Designing a minibinder against a terminase from Acetobacteraceae

Target sequence: MNTAQAGDNPRLKAMFDADQAEREQEPINWDTLIPNDMKRRAELHRMLEQNVVTTGLDYYEAAFIQQHGQKPDDYLLAHVLAMAALAKGYTQARWIAAATLDRYLQQNRHPQIFGTQTVIRSVAGTGKEETPTRAPFNAALIPDSLRATLGVADLKTLANRLSKKDYNSSNGEN

Starting binder sequence: MKSVTFEFEFKFKGKFVQVIVRLTLLPNGSIEIEMFYDELPDEELSEEEEEEFFKELTKEGLKLYRKVKKKVEEAMQ

Predicted starting complex, target first:
Amino acid sequence: MNTAQAGDNPRLKAMFDADQAEREQEPINWDTLIPNDMKRRAELHRMLEQNVVTTGLDYYEAAFIQQHGQKPDDYLLAHVLAMAALAKGYTQARWIAAATLDRYLQQNRHPQIFGTQTVIRSVAGTGKEETPTRAPFNAALIPDSLRATLGVADLKTLANRLSKKDYNSSNGEN
Amino acid sequence: MKSVTFEFEFKFKGKFVQVIVRLTLLPNGSIEIEMFYDELPDEELSEEEEEEFFKELTKEGLKLYRKVKKKVEEAMQ
Repeated sequence: MNTAQAGDNPRLKAMFDADQAEREQEPINWDTLIPNDMKRRAELHRMLEQNVVTTGLDYYEAAFIQQHGQKPDDYLLAHVLAMAALAKGYTQARWIAAATLDRYLQQNRHPQIFGTQTVIRSVAGTGKEETPTRAPFNAALIPDSLRATLGVADLKTLANRLSKKDYNSSNGEN
Repeated sequence: MKSVTFEFEFKFKGKFVQVIVRLTLLPNGSIEIEMFYDELPDEELSEEEEEEFFKELTKEGLKLYRKVKKKVEEAMQ
């Protein structure tokens, strides 16, 4: 038996579909969604321990389920799951791999490195709101050739997307 | 500094925008609000569409903040 014995995990697909369907409700029922997200992350953890998450699609779906946690380690584990999907040849995971690493960095108060995230900052009750920015952004870390391989925008594209707005924020290039 | 993070999503132009909201208690007692989101779903948005996006994002973010404000202040103490 030299071929893969397990195909895509139907339970994991069901969990991913429920994740998406619950978010498509109008309005979203947050009272049920949040506990359901927690249950899905706990079940995913058990499935990983049981070695029943094995295909590139499995790891891709797992990364989306995992990234709904709001702690830095939830994004870090989601990044690892996206890496596993890539290692299995599932190239559609490139974006979520980059996005979850940027989210992990930002939630640990470090500069993002891919530029997948935009942020708006304000102080409650002051009426002051900064224009959208990617800062802090360590833009020089990842060359554009590597960005292309990873399916993330090059630096010129990222700058052009922000320049269509009230572009007076400092960028992370400083 | 103490902070808490929430997720919300809203629908814009038929696509869901996931937003991570970080609320930070500043030394002077005020709350900094940071809303993190992926790149806009449509690269070629008009100025009107971009303004609508930020209006919806701000509205939903303030709604969430008002709902959780007391819990945030208690958790950060």

All structures and effects described here are model predictions, and none has been tested in an experiment.

The first variant changed M to K at position 35, in the binder's third strand, where the backbone hydrogen-bonded to target I120. The mutation was predicted to benefit binding. K35 kept the backbone bond and added a salt bridge to target E129, the likely source of the gain. This variant became the parent sequence.

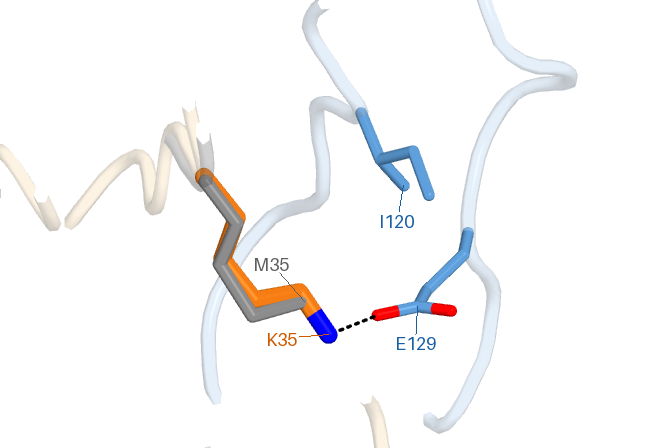
M to K at position 35 near target I120 and E129, with the old side chain in gray, the new one in orange and target residues in blue. Only one of the repeated predictions is pictured each time, with dashes for its possible hydrogen bonds; the text goes by what most predictions agree on, which may be fewer bonds.

Along the same strand, Y was changed to S at position 37. The tyrosine had paired its backbone with target T118 and rested against T118 and I120. The modelled binder probably held the target less tightly. Serine preserved the pairing but lost the side-chain packing, suggesting that this surface needed more cover. The parent sequence was kept.

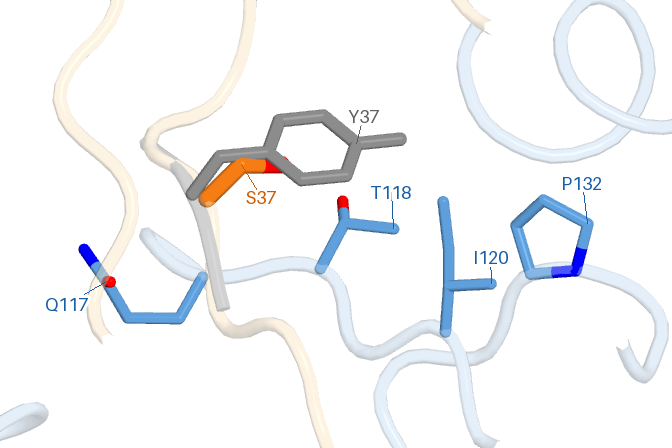
Y to S at position 37, with target Q117, T118, I120 and P132.

E to N at position 60 altered a helix residue with no lasting target contact. Relative to the parent sequence, predicted binding was about the same. Asparagine made no steady contact either, which probably explained the indifference, and it was not retained.

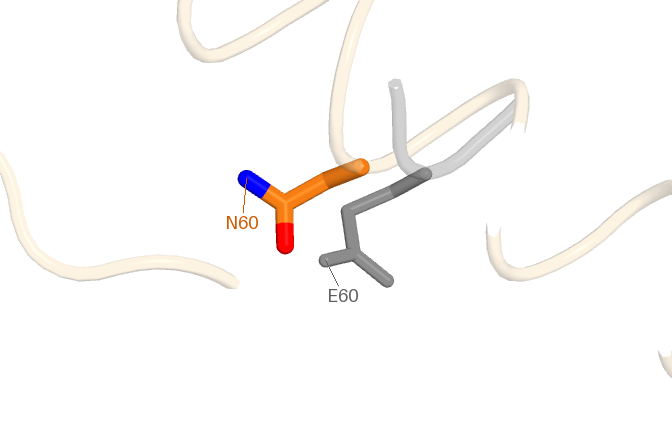
E to N at position 60, with no target residue near enough to draw.

The next variant combined E to Q at position 7, K to L at 11, I to V at 33 and E to D at 39. In the first strand, E7 had contacted target R23 and Q70, and K11 had formed a salt bridge with target E24. I33 had paired with target S122 and touched A124. E39, in a loop, had formed salt bridges with target R134 and R161 and touched T116, T118 and L158.

The set was likely neutral for predicted binding. Q7 gave up a salt bridge to R23 but hydrogen-bonded to target G69 and Y75, while L11 lost E24. V33 kept its contacts, and D39 kept its salt bridges with less packing. Gains and losses may have cancelled, and the parent sequence stood.

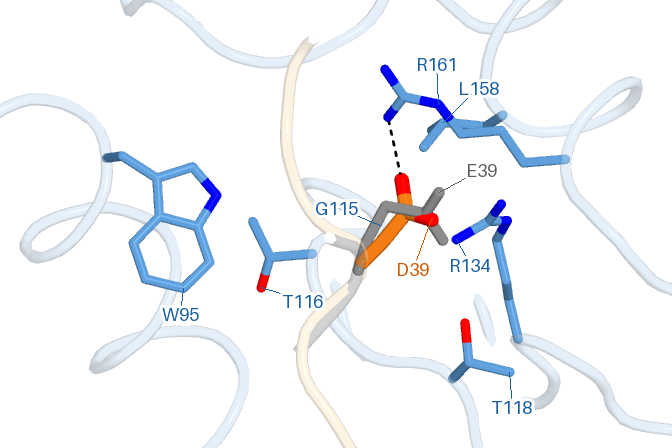
E to D at position 39, with target T116, T118, R134, L158 and R161 among the residues drawn.

Q to L at position 18, in the second strand, replaced a residue hydrogen-bonded to target Q67 and R103. The binder was expected to hold the target about as tightly. Leucine only grazed R103, so those bonds apparently added little net benefit, perhaps because water can satisfy the same groups. The mutation was not kept.

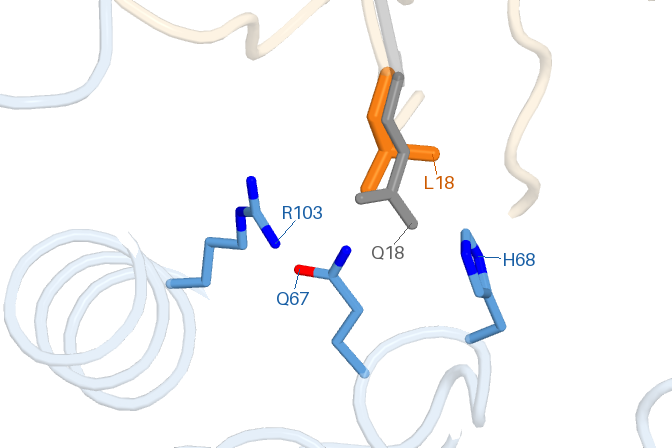
Q to L at position 18, with target Q67, H68 and R103.

Nearby, F was changed to Y at position 16, where the ring had lain against target R23 and E24. The variant was predicted to bind much like the parent sequence. Tyrosine stayed against R23 and hydrogen-bonded to it but lost E24, possibly an even trade. F16 remained.

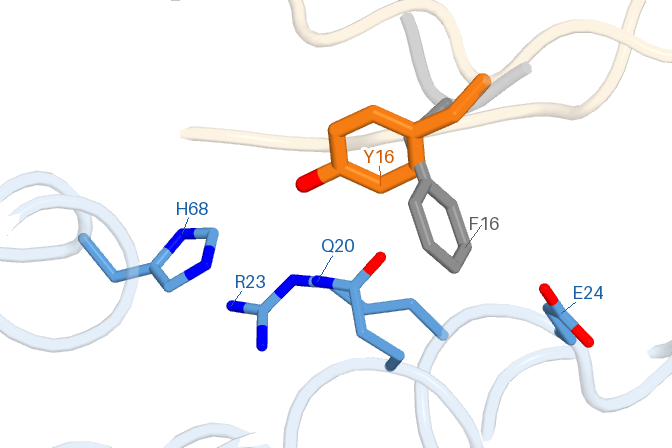
F to Y at position 16, with target Q20, R23, E24 and H68.

I to V at position 33 was then tried alone, at the third-strand site contacting target S122 and A124. It was computed to be roughly neutral for binding. Valine, also branched and well suited to strands, kept both contacts, so the extra carbon of isoleucine seemed unimportant. The parent sequence was unchanged.

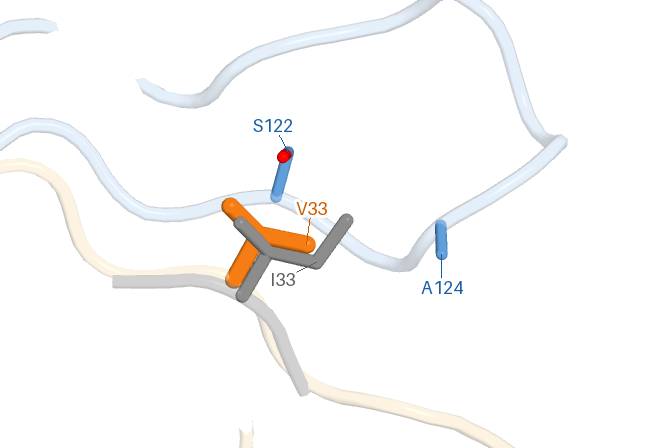
I to V at position 33, with target S122 and A124.

Another variant changed F to L at position 8, Q to Y at 18 and R to D at 22. F8 had brushed target W30, and Q18 had bonded to target Q67 and R103. R22, in the second strand, had hydrogen-bonded to the target's Q106 backbone and lain against R109 despite their like charges.

The modelled binder probably held the target far less tightly. L8 still brushed W30, Y18 lay against target H68, and D22 only grazed target Q107. Binder T24 also lost its bond to R109. Short aspartate may have lacked the reach of arginine, although the bulky Y18 could also have contributed. The variant was dropped.

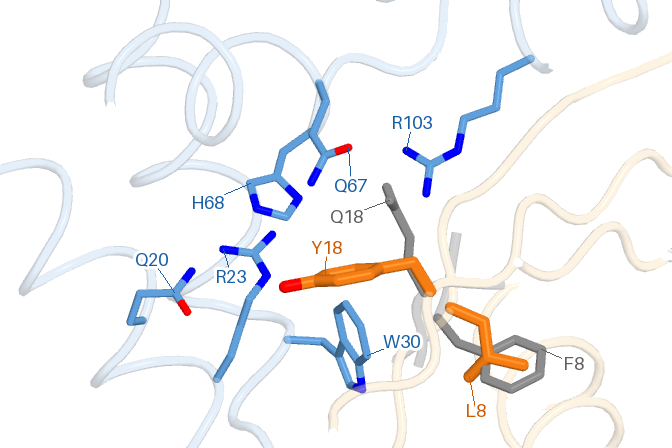
Q to Y at position 18 and F to L at 8, with target R23, W30, Q67, H68 and R103 among the residues drawn.

Y to W at position 65 enlarged a helix residue that had no steady target contact in the parent sequence. Predicted binding was about the same. Tryptophan just reached target N174, the end of the chain, probably too lightly to matter. Y65 stayed.

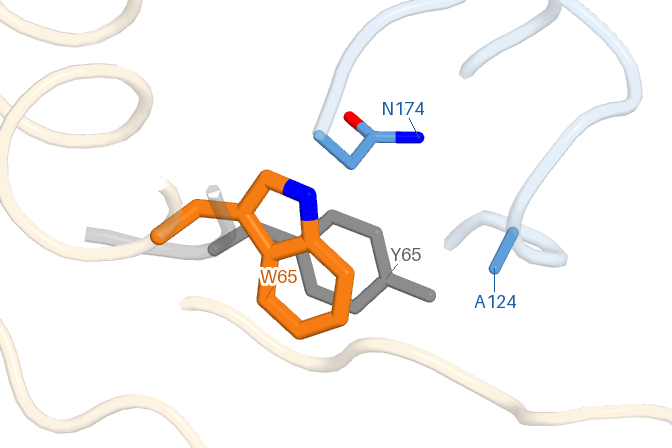
Y to W at position 65, with target A124 and N174.

S to T at position 30, in the third strand, replaced a residue in marginal contact with target V123. The mutation was likely neutral for modelled binding. Threonine sat more fully against V123, but the added surface was presumably too small to count. It was not carried forward.

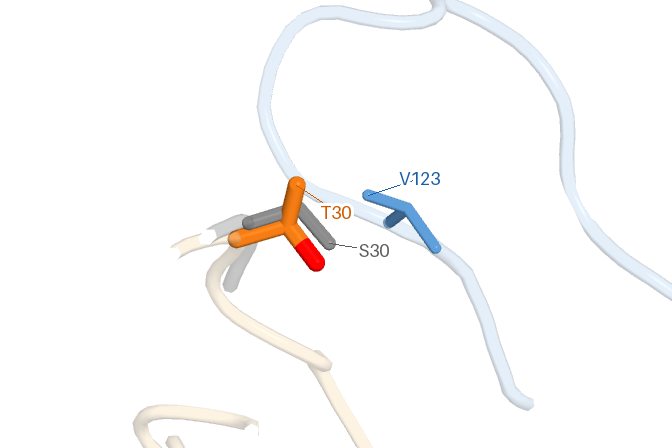
S to T at position 30, with target V123.

Next came E to D at position 9, K to L at 11 and Y to R at 37. E9, in the first strand, had formed a salt bridge with target R23 and touched W30. K11 had paired with target E24, and Y37 had covered target T118 and I120.

The binder was predicted to hold the target far less tightly. D9 kept its salt bridge but lost W30, L11 touched E24 without a charge pair, and R37 kept T118 but lost I120. Uncovering I120 echoed the serine variant and plausibly contributed, though no mutation was isolated. The parent sequence was retained.

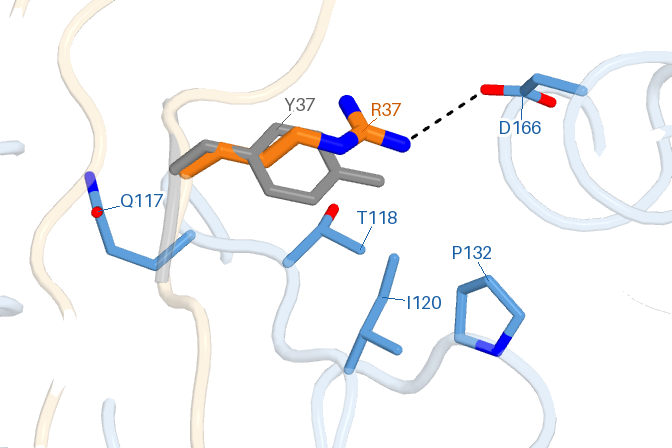
Y to R at position 37, with target Q117, T118, I120, P132 and D166.

The following variant changed F to M at position 6, Q to N at 18 and E to K at 34. F6, in the first strand, had skimmed target Q70, Q18 had bonded to target Q67 and R103, and E34, in the third strand, had formed a salt bridge with target R121.

Relative to the parent sequence, predicted binding was worse. M6 reached target W30, N18 touched R103 without hydrogen bonds, and K34 lay against R121. Replacing attraction with like charges may have been costly, but binder F54 also lost contact with target I120. None of the mutations was kept.

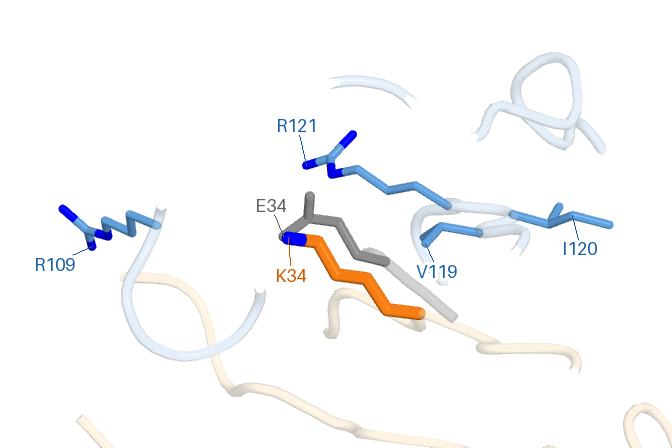
E to K at position 34, with target R109, V119, I120 and R121.

Another set comprised E to D at position 39, L to I at 40, D to T at 42 and L to V at 64. In the loop, E39 had formed salt bridges with target R134 and R161, while L40 and D42 had only grazed R161. L64, in the helix, had made no steady contact.

The set was predicted to benefit binding. D39 kept both salt bridges and I40 remained marginal, while T42 hydrogen-bonded to the R161 backbone and V64 met target W30. These new contacts may have helped, though the credit could not be divided. This variant became the parent sequence.

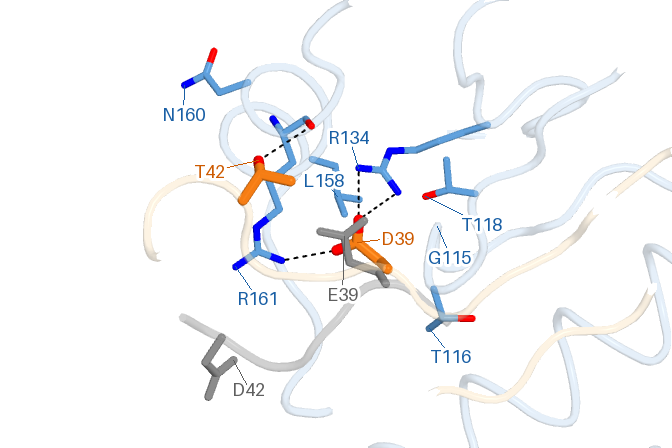
E to D at position 39 and D to T at 42, with target T116, T118, R134 and R161 among the residues drawn.

The next variant changed K to M at position 35, I to L at 40, T to D at 42 and V to L at 64, all starting residues. The outgoing K35 had paired with target E129, I40 and T42 had contacted target R161, and V64 had touched target W30.

The modelled binder probably held the target less tightly. M35 lay against target I120, but the E129 salt bridge, the R161 backbone bond and the V64 contact disappeared. This fitted the earlier benefit of K35 and suggested that D39 alone could not compensate. The parent sequence stood.

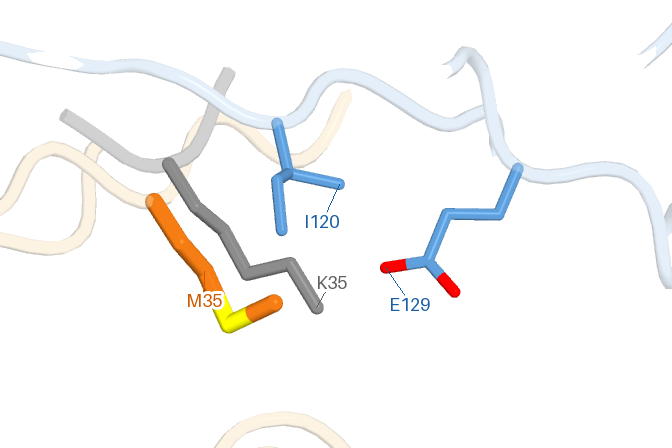
K to M at position 35, with target I120 and E129.

E to W at position 34 was then combined with E to V at 50 and E to L at 51, both in the helix. E34 had paired with target R121, E50 had rested against target K165, and E51 had brushed target Y167.

The variant was expected to bind about as well as the parent sequence. W34 spread across target V119, R121 and P136, V50 grazed target K164, and L51 made no steady contact. The broad ring may have made up for the lost salt bridge. The set was not retained.

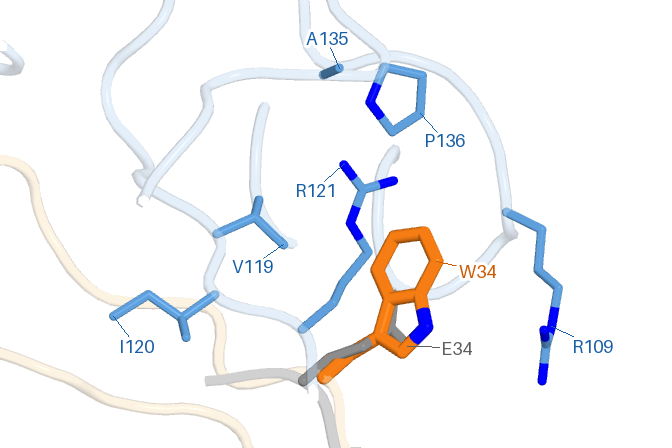
E to W at position 34, with target V119, R121 and P136 among the residues drawn.

A further variant changed E to Q at position 7, Q to L at 18 and Y to H at 37. In this parent sequence, E7 had hydrogen-bonded to target H68 but sat near the like-charged target D37. Q18 had bonded to target Q67 and R103, and Y37 had covered target T118 and I120.

The combination was likely beneficial for predicted binding. Q7 removed the like-charge pairing, lay against H68 and hydrogen-bonded to target Y75 and the Q67 and G69 backbones, with a further bond from its own backbone to Q70. L18 rested against Q67 and R103, and H37 still covered T118 and I120. Q7 offered a plausible explanation, but it had appeared in a neutral set earlier and L18 alone had been neutral, so the gain may have depended on context. This became the parent sequence.

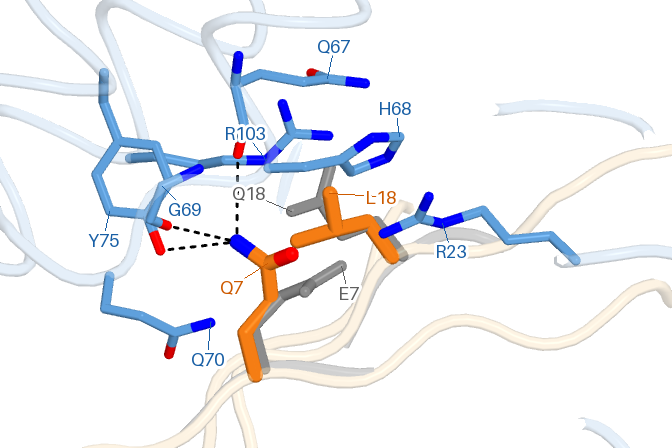
E to Q at position 7 and Q to L at 18, with target Q67, H68, G69, Q70, Y75 and R103 among the residues drawn.

S to E at position 30 altered the residue that brushed target V123. The binder was predicted to hold the target just about as tightly. Glutamate lay against V123 but found no charged partner, which may explain the lack of effect. S30 stayed.

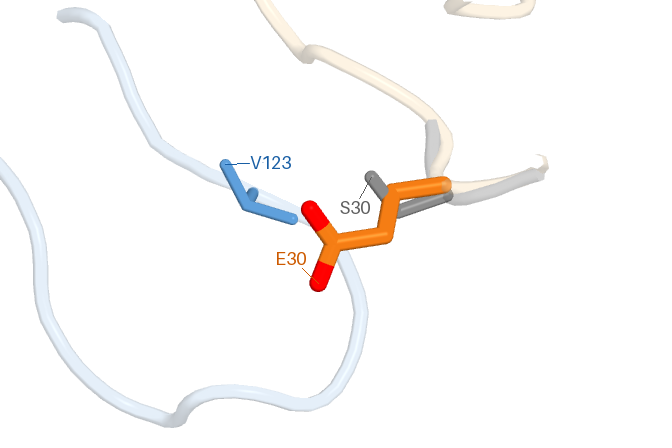
S to E at position 30, with target V123.

S to E at position 30 was also combined with I to V at 33 and L to M at 57. S30 had brushed target V123, I33 had contacted target S122 and A124, and L57, in the helix, had made no steady contact.

Predicted binding again resembled that of the parent sequence. E30 touched V123, V33 kept its contacts, and M57 just reached target I120. Binder T42 and L45 lost backbone bonds to target K164 without an evident net cost. The variant was not kept.

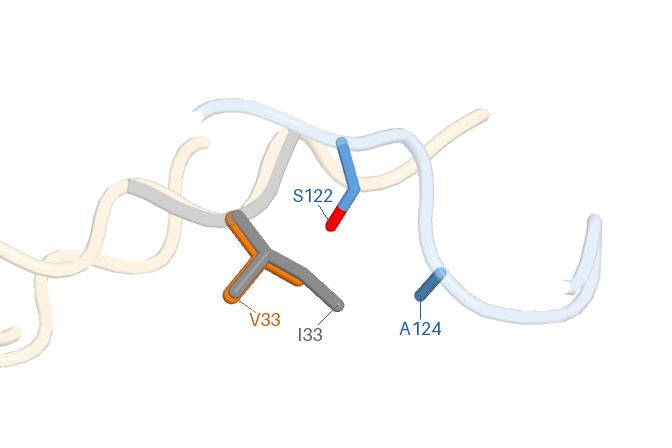
I to V at position 33, with target S122 and A124.

The best design overall was therefore the last parent sequence, carrying Q7, L18, K35, H37, D39, I40, T42 and V64. Its interface was modelled with confidence, and it was predicted to bind far better than the starting binder.

Final binder sequence: MKSVTFQFEFKFKGKFVLVIVRLTLLPNGSIEIEKFHDDIPTEELSEEEEEEFFKELTKEGLKVYRKVKKKVEEAMQ

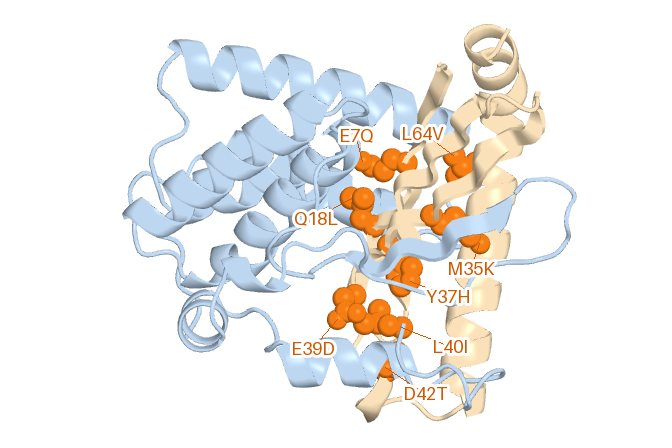
The final complex, with the target in pale blue, the binder in pale orange and side chains that differ from the start as orange spheres.

The predictions favored a binder whose third strand and following loop paired, through the backbones of positions 31, 33, 35, 37 and 39, with target residues 116 to 124. Along this edge they favored lysine at 35 for target E129, a ring at 37 covering T118 and I120, and an acid at 39 for R134 and R161. T42 at the R161 backbone and V64 against W30 belonged to one favorable set. Q7, bonding around target residues 67 to 75, and L18, against Q67 and R103, belonged to another. Binder F36 and D38, contacting target V119 and R103 respectively, were never varied.

The predictions argued against serine at 37 and, less certainly because other mutations accompanied them, against arginine at 37, aspartate at 22, tyrosine at 18 and lysine at 34 beside target R121. The substitutions tried alone at binder positions 16, 30, 33, 60 and 65 made little predicted difference.